User: The target is the divalent-cation tolerance protein CutA: MKNIIIFITTGSKKEAEVIARDLVGKRLAACVSILPSVESVYTWKGRIQASKECLLIAKTEDRLFLKVEKAVKRLHSYECPEIVAFQLSKGSADYMRWIKESTGD

The starting antibody Fv, numbered sequentially along each chain, is: VH: QVQLVQSGAELKKPGSSVKVSCKASGYIGETDNFNWVKQAPGQGLEWIGRILPALGNAHYNQDFKDKATLTVDKSTNTAYMELSSLRSEDTAVYYCARDNDDYFDDWGQGTLVTVSS VL: DIQMTQSPSTLSASVGDRVTITCKASENIGDDLSWYQQKPGKAPKLLIYGASSLFTGVPSRFSGSGSGTDFTLTISSLQPDDFATYYCGQAHKYPHTFGQGTKVEVK

Co-folded model of the target and the binder:
Amino acid sequence: MKNIIIFITTGSKKEAEVIARDLVGKRLAACVSILPSVESVYTWKGRIQASKECLLIAKTEDRLFLKVEKAVKRLHSYECPEIVAFQLSKGSADYMRWIKESTGD
Amino acid sequence: QVQLVQSGAELKKPGSSVKVSCKASGYIGETDNFNWVKQAPGQGLEWIGRILPALGNAHYNQDFKDKATLTVDKSTNTAYMELSSLRSEDTAVYYCARDNDDYFDDWGQGTLVTVSS
Amino acid sequence: DIQMTQSPSTLSASVGDRVTITCKASENIGDDLSWYQQKPGKAPKLLIYGASSLFTGVPSRFSGSGSGTDFTLTISSLQPDDFATYYCGQAHKYPHTFGQGTKVEVK
């Protein structure tokens, strides 16, 4: 049973908080950490842009990714939000077990 | 458990606009969306978009992006849909519906908008 | 956009018949499918959510099955109240889309 971290970028802290509470409340994530101030730099229409955003770091099981994506998109203000996952190749056994116990039905 | 009551039927001329309301009585959770659905006479159902009252953000079906504008008044639990530049093909019954992950589990009674020259 | 295709478009049946309506999605939607019943002049009414979960207050003669791309609504013994139009709808991604409908009418 593989655990993952999911990065989710939001345009505001209020949006991040609503999404975080929803994911944890539905047991789609064991924990969601919110980094309240992230500056995103990117190219848009040939020009470099910078935006202030929030970053959510959701800790969950790999099998729940699609459910997380659906739940996030239902609430998210962006048409194509950043929702990307990283596999946890290693973690402390107690913490990895807690993720599994805190997610799913 | 939520009752959705929509505004009454509208008869409109081409080129005008109309604003349909949908008032919720009962609990509206922080993740509940108001959805709007079009049903032209004798036709099926077409999703227009949704608005999330907690954040005030909307998401539109691309086919309705230049036609519909969704707003919400959180103080009265009332969602609004404004249709602009009305044409005959906009004649339809328009429904509001709530979702909270149970798909569209509560529907308003519908509002007939008739556009005739 | 996810296209939802229902079969048949119209179905003639008698009270007591077993009625089967199918819905096919143009891509895998897991179990993110609902079935709705609509009578003339009335709003749609949710019957089935999550492909197979019976909504509260809906008679047990209604059942749903399927996952992925192929879904079925079954009415085990048609009652007079069941003559209506039935729609499938997907909530897998935006825009939400519906099948074109299946009218179940008196034979």

Expert: Every structure and outcome here reflects how a prediction model sees the interface, not a laboratory measurement.

User: The first step changes heavy glutamate 30 to arginine and heavy arginine 50 to tyrosine. Glu30 touches target Val18 and pairs with Arg21; Arg50 hydrogen-bonds to the target backbone at Arg74 and His76. What happens?

Expert: The pair is computed to be strongly unfavorable, with no reliable pose. Repulsion from target Arg21 and lost hydrogen bonds could both contribute.

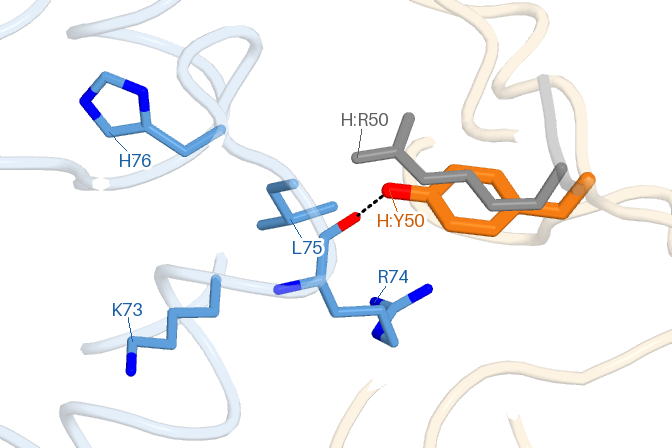
Heavy arginine 50 (gray) to tyrosine (orange), with target Lys73 through His76 in blue. These views use one predicted model apiece and draw its polar contacts as dashes; the text counts only contacts that most of the models share.

User: What about heavy leucine 55 to lysine? The leucine rests against target Lys14, Glu15 and Val18.

Expert: It is computed to be very unfavorable. No dependable pose emerges, perhaps because a positive charge beside target Lys14 replaces nonpolar packing.

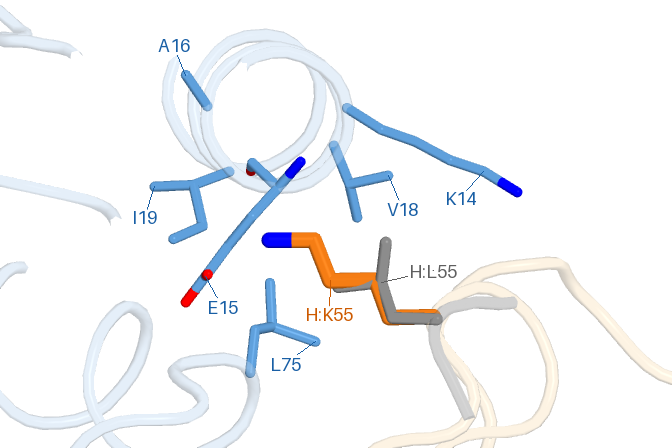
Heavy leucine 55 to lysine, overlaid on the parent's pose, near target Lys14, Glu15 and Val18.

User: And heavy asparagine 57 to glutamate? It hydrogen-bonds to target Leu75's backbone and touches Ser77.

Expert: That is computed to be strongly unfavorable, leaving the pose uncertain. A likely reason is that glutamate cannot donate a hydrogen bond as the amide can.

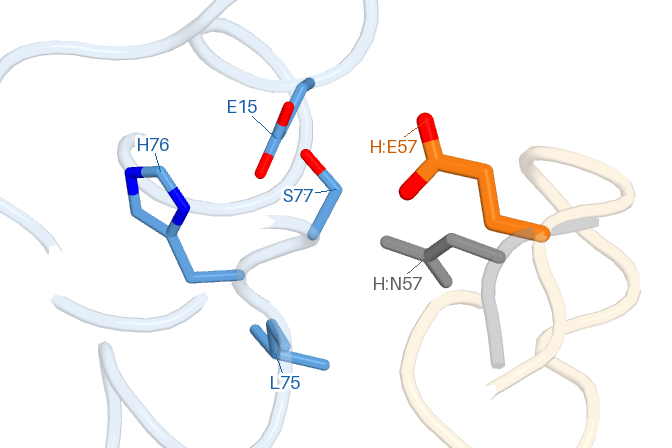
Heavy asparagine 57 to glutamate, near target Leu75 and Ser77.

User: Next come heavy aspartate 99 to tyrosine and light aspartate 32 to asparagine. The aspartates form salt bridges with target Arg74 and Lys70, respectively.

Expert: Together they are computed to be highly unfavorable, without a trustworthy pose. This basic helix probably needs acidic partners, though neither change is isolated.

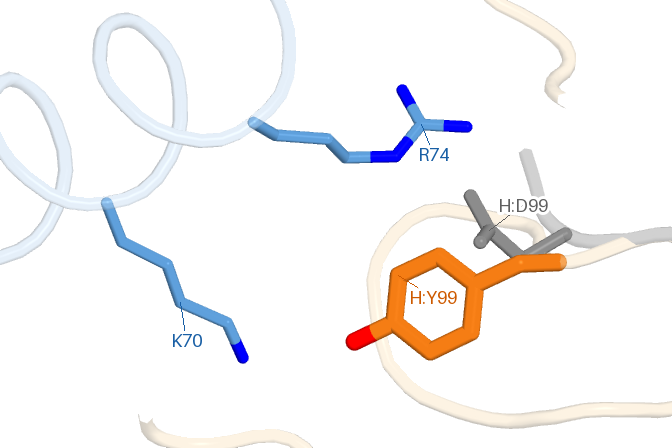
Heavy aspartate 99 to tyrosine, near target Lys70 and Arg74.

User: Heavy Asp101 pairs with target Lys26. How does aspartate 101 to glutamate fare?

Expert: It is computed to be neutral, so the parent stays. Glutamate only grazes target Lys26 and Arg74, but a new backbone hydrogen bond from heavy Asn100 to target Arg74 may compensate.

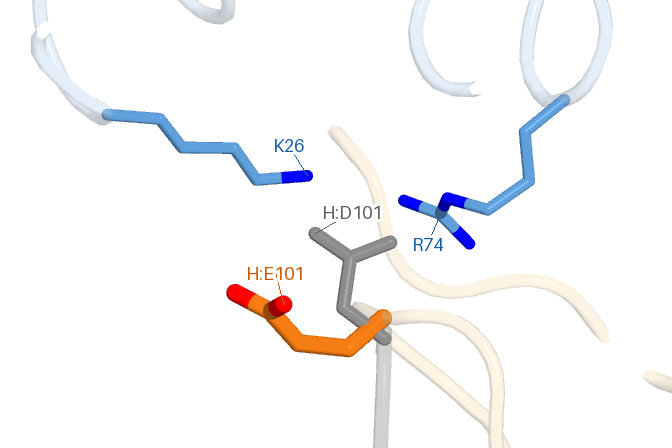
Heavy aspartate 101 to glutamate, near target Lys26 and Arg74.

User: What of heavy threonine 31 to valine with heavy leucine 55 to methionine? Thr31 touches target Asp22 and Leu75, and its backbone bonds to Arg74; Leu55 covers the target's Val18 patch.

Expert: This step is computed to be very unfavorable, and the pose is unresolved. Both replacements are nonpolar, so hydrophobicity alone seems insufficient.

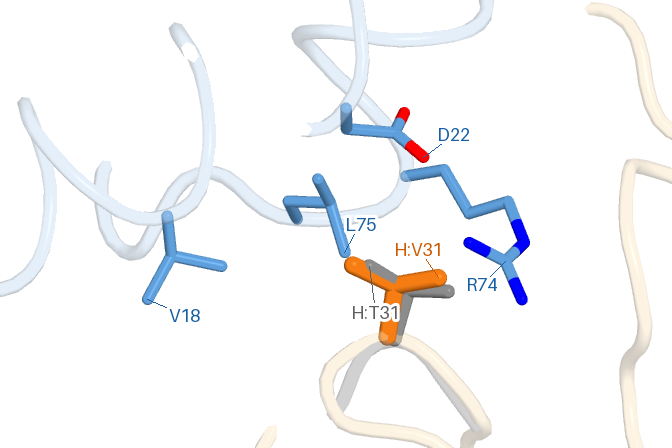
Heavy threonine 31 to valine, near target Asp22 and Leu75.

User: Heavy His59 leans on target Glu79. And histidine 59 to glutamine?

Expert: The computed effect is neutral, and histidine stays. Glutamine keeps that contact and hydrogen-bonds to the target backbone at His76, Ser77 and Tyr78. The contacts don't explain the lack of gain.

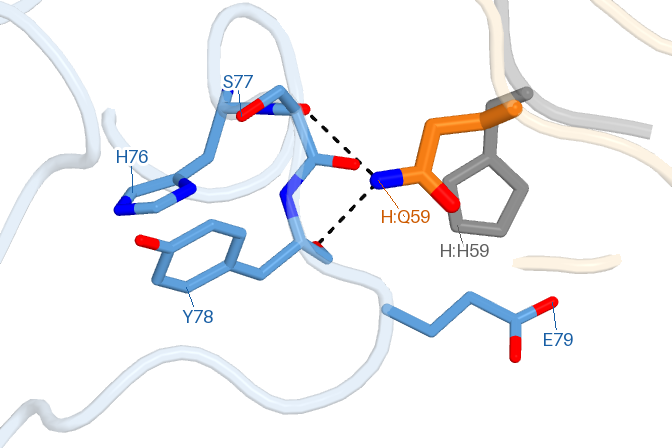
Heavy histidine 59 to glutamine, near target His76 through Glu79.

User: What about light alanine 91 to aspartate? The alanine just brushes target Lys70.

Expert: This is computed to be favorable and becomes the parent. Aspartate forms a salt bridge with that lysine, and heavy Asn100 gains a backbone bond to target Arg74. Both plausibly secure the basic helix.

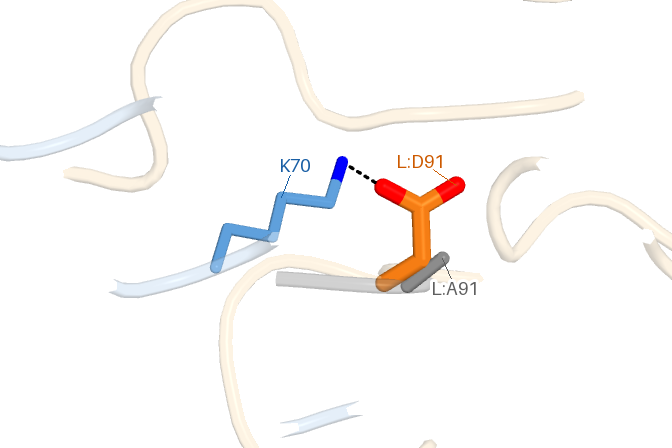
Light alanine 91 to aspartate, beside target Lys70.

User: Now take heavy leucine 55 to threonine and heavy aspartate 101 to proline, which meet the target's Val18 patch and Lys26, respectively.

Expert: The combination is computed to be strongly unfavorable. Threonine hardly reaches the patch, and proline trades the salt bridge for a backbone bond to target Arg74. Heavy Glu30, Asn57 and Asn100 also lose contacts. The losses apparently outweigh a new bridge from heavy Asp102 to target Lys70.

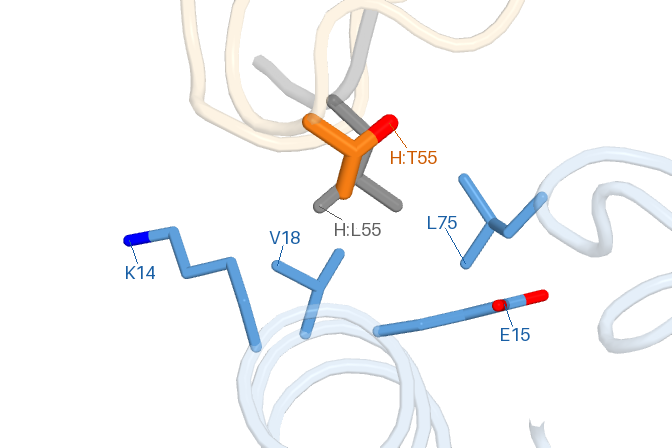
Heavy leucine 55 to threonine, near target Lys14, Glu15 and Val18.

User: And heavy threonine 31 to isoleucine with light aspartate 32 to tyrosine? The threonine sits against target Asp22 and Leu75; the aspartate pairs with target Lys70.

Expert: They are computed to be highly unfavorable. Isoleucine keeps threonine's contacts and tyrosine lies against target Lys70, but that lysine loses its bridges to light residues 32 and 91, gaining only one to heavy Asp102. Poorer charge pairing may be responsible.

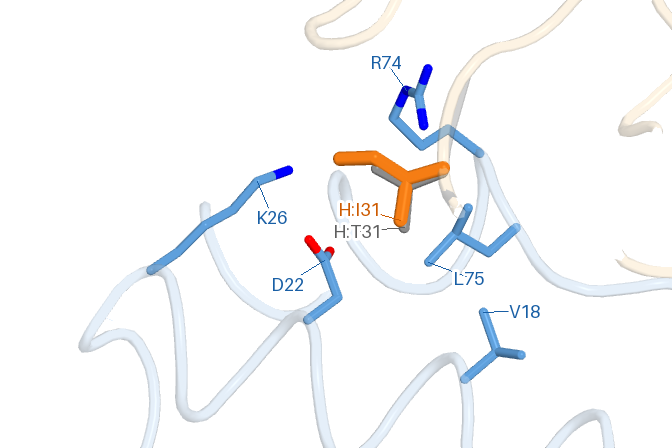
Heavy threonine 31 to isoleucine, near target Asp22 and Leu75.

User: Light Asp91 bridges to target Lys70. What does aspartate 91 to asparagine do?

Expert: It is computed to make little difference, so aspartate remains. A backbone hydrogen bond to the lysine replaces the bridge, suggesting that a small polar residue suffices here.

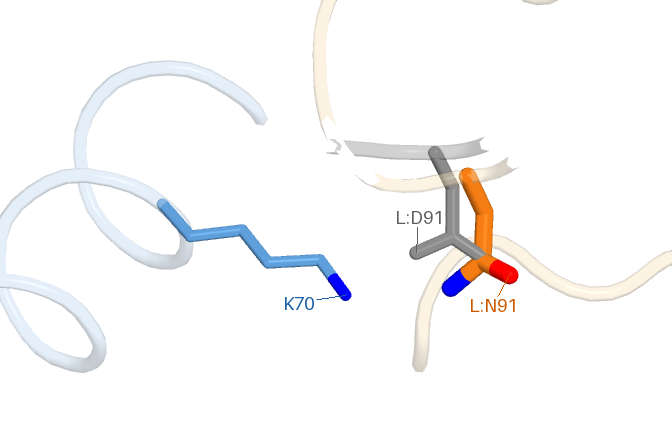
Light aspartate 91 to asparagine, beside target Lys70.

User: Next are heavy aspartate 32 to glutamine and light aspartate 91 to tryptophan. The first aspartate grazes target Arg74; the second holds target Lys70.

Expert: This pair is computed to be unfavorable. Glutamine stays marginal, while tryptophan contacts the lysine without a salt bridge. Its bulk may disturb its neighbors, since heavy Asn100 loses its bond to target Arg74 and heavy Asp102 its packing against target Lys70.

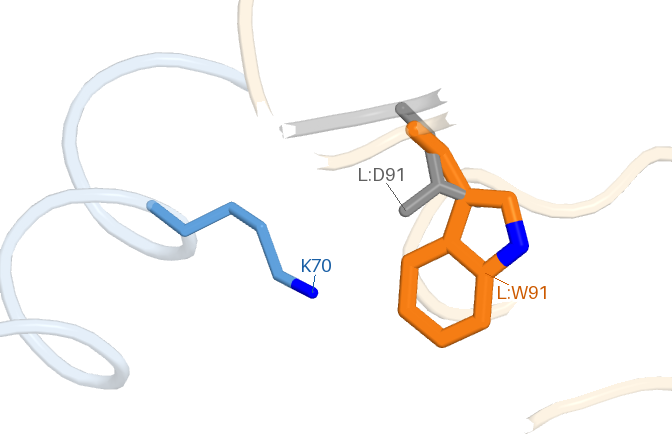
Light aspartate 91 to tryptophan, beside target Lys70.

User: What about heavy threonine 31 to serine with light histidine 92 to arginine? The threonine touches target Asp22, Arg74 and Leu75; the histidine has no consistent contact.

Expert: The step is computed to be favorable, and both changes carry forward. Serine keeps those contacts and adds a hydrogen bond to target Asp22, arginine skims target Leu66 and Lys70, and heavy Asn57 gains a bond to target His76's backbone. A better-placed hydroxyl may help, but credit cannot be divided from this step.

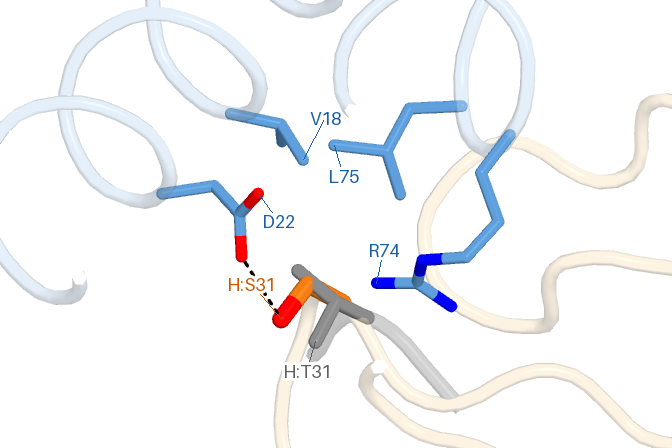
Heavy threonine 31 to serine, near target Asp22, Arg74 and Leu75.

User: And heavy asparagine 33 to alanine with heavy aspartate 101 to threonine? The old residues bond to target Arg74's backbone and pair with target Lys26, respectively.

Expert: The result is computed to be neutral, leaving the parent in place. Both contacts fade, and heavy Arg50 and Asn57 lose bonds to target His76. New links from heavy Asp99 and Asp102 to target Arg74 may offset this.

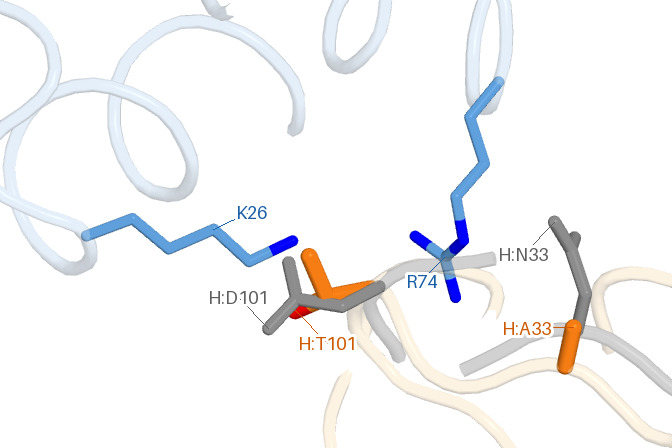
Heavy aspartate 101 to threonine and asparagine 33 to alanine, near target Lys26 and Arg74.

User: How about heavy asparagine 100 to arginine with light arginine 92 to alanine? The asparagine's backbone bonds to target Lys26 and Arg74; light Arg92 skims target Leu66 and Lys70.

Expert: They are computed to be neutral and are not kept. The backbone bonds survive, presumably needing no particular side chain, and alanine brushes target Lys70. Light Arg92 looks dispensable, hinting that heavy Ser31 drives the earlier gain.

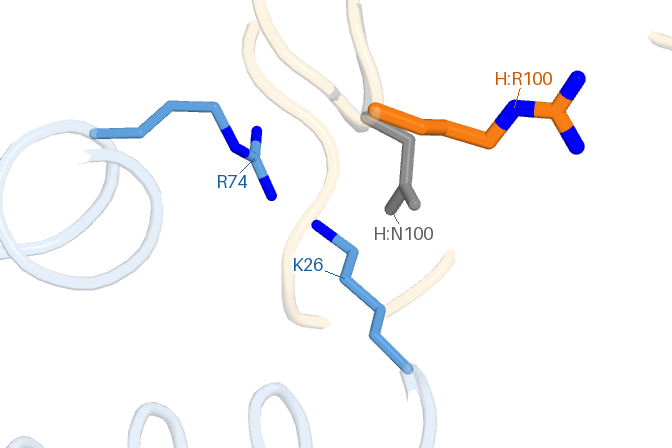
Heavy asparagine 100 to arginine, near target Lys26 and Arg74.

User: Heavy Asp102 lies against target Lys70 and Arg74. What does aspartate 102 to glycine do?

Expert: It is computed to be favorable, giving a new parent. Glycine scarcely contacts target Arg74, but heavy Asp101 gains a backbone bond to target Lys70, and light Tyr94 bonds to target Arg74's backbone. Heavy Asn57 loses its bond to target His76. Extra room or flexibility probably lets the neighbors settle closer.

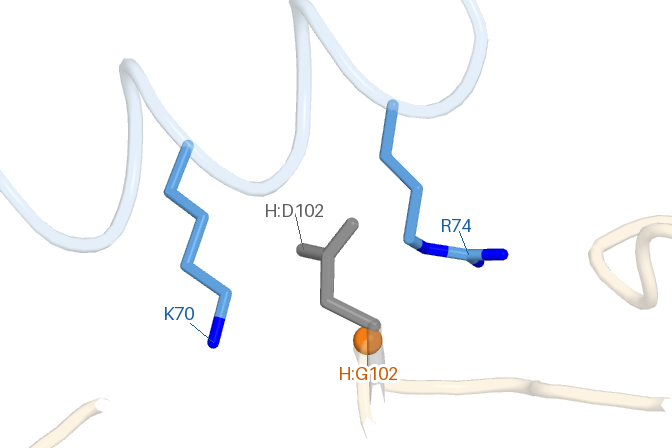
Heavy aspartate 102 to glycine, near target Lys70 and Arg74.

User: And heavy leucine 52 to tryptophan? The leucine nestles against target Leu75.

Expert: That change is computed to be unfavorable. Tryptophan also reaches target Glu15 and Val18, but heavy Leu55 loses target Val18 and heavy Asn57 its bond to target Leu75. The ring seems to crowd them out.

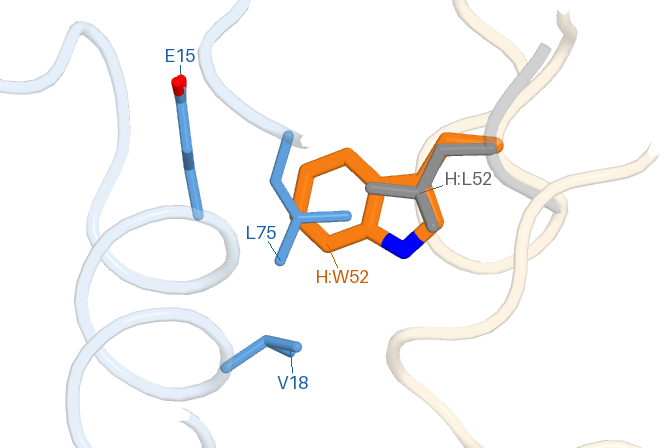
Heavy leucine 52 to tryptophan, near target Glu15, Val18 and Leu75.

User: What of heavy leucine 55 to glutamate with light aspartate 32 to asparagine? The leucine covers target Lys14, Glu15 and Val18; the aspartate now bridges target Lys67 and Lys70.

Expert: Together they are computed to be strongly unfavorable, with no credible pose. Lost nonpolar packing, lost salt bridges or both could explain it.

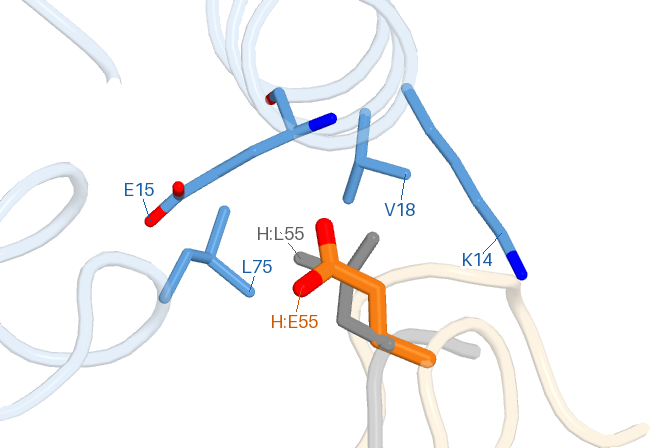
Heavy leucine 55 to glutamate, near target Lys14, Glu15 and Val18.

User: Which design is best overall?

Expert: The one with heavy Ser31 and Gly102 and light Asp91 and Arg92, computed to be far more favorable than the start: VH: QVQLVQSGAELKKPGSSVKVSCKASGYIGESDNFNWVKQAPGQGLEWIGRILPALGNAHYNQDFKDKATLTVDKSTNTAYMELSSLRSEDTAVYYCARDNDGYFDDWGQGTLVTVSS VL: DIQMTQSPSTLSASVGDRVTITCKASENIGDDLSWYQQKPGKAPKLLIYGASSLFTGVPSRFSGSGSGTDFTLTISSLQPDDFATYYCGQDRKYPHTFGQGTKVEVK

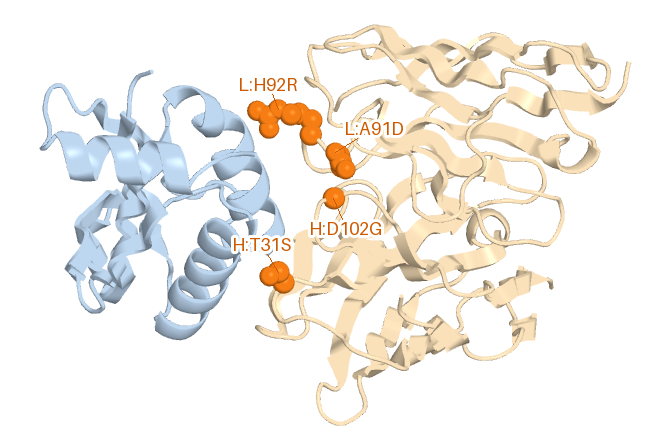
The final complex, with the target pale blue, the binder pale orange and the changed side chains as orange spheres.

User: What does this target want from a binder?

Expert: The predictions favor acids facing its basic residues: heavy Glu30 at target Arg21, heavy Asp99 at target Arg74, and light Asp32 at target Lys67 and Lys70. Light 91 suits aspartate or asparagine, while heavy Asp101's bridge appears replaceable.

They also favor leucines at heavy 52 and 55 over target Leu75 and Val18, hydrogen-bond donors at heavy 50 and 57 for the target backbone from Arg74 to His76, a small hydroxyl at heavy 31, and glycine at heavy 102.

They argue against replacing heavy Leu55, putting an acid at heavy 57, neutralizing light Asp32, or adding tryptophan at heavy 52 or light 91, though several of these lessons rest on paired changes.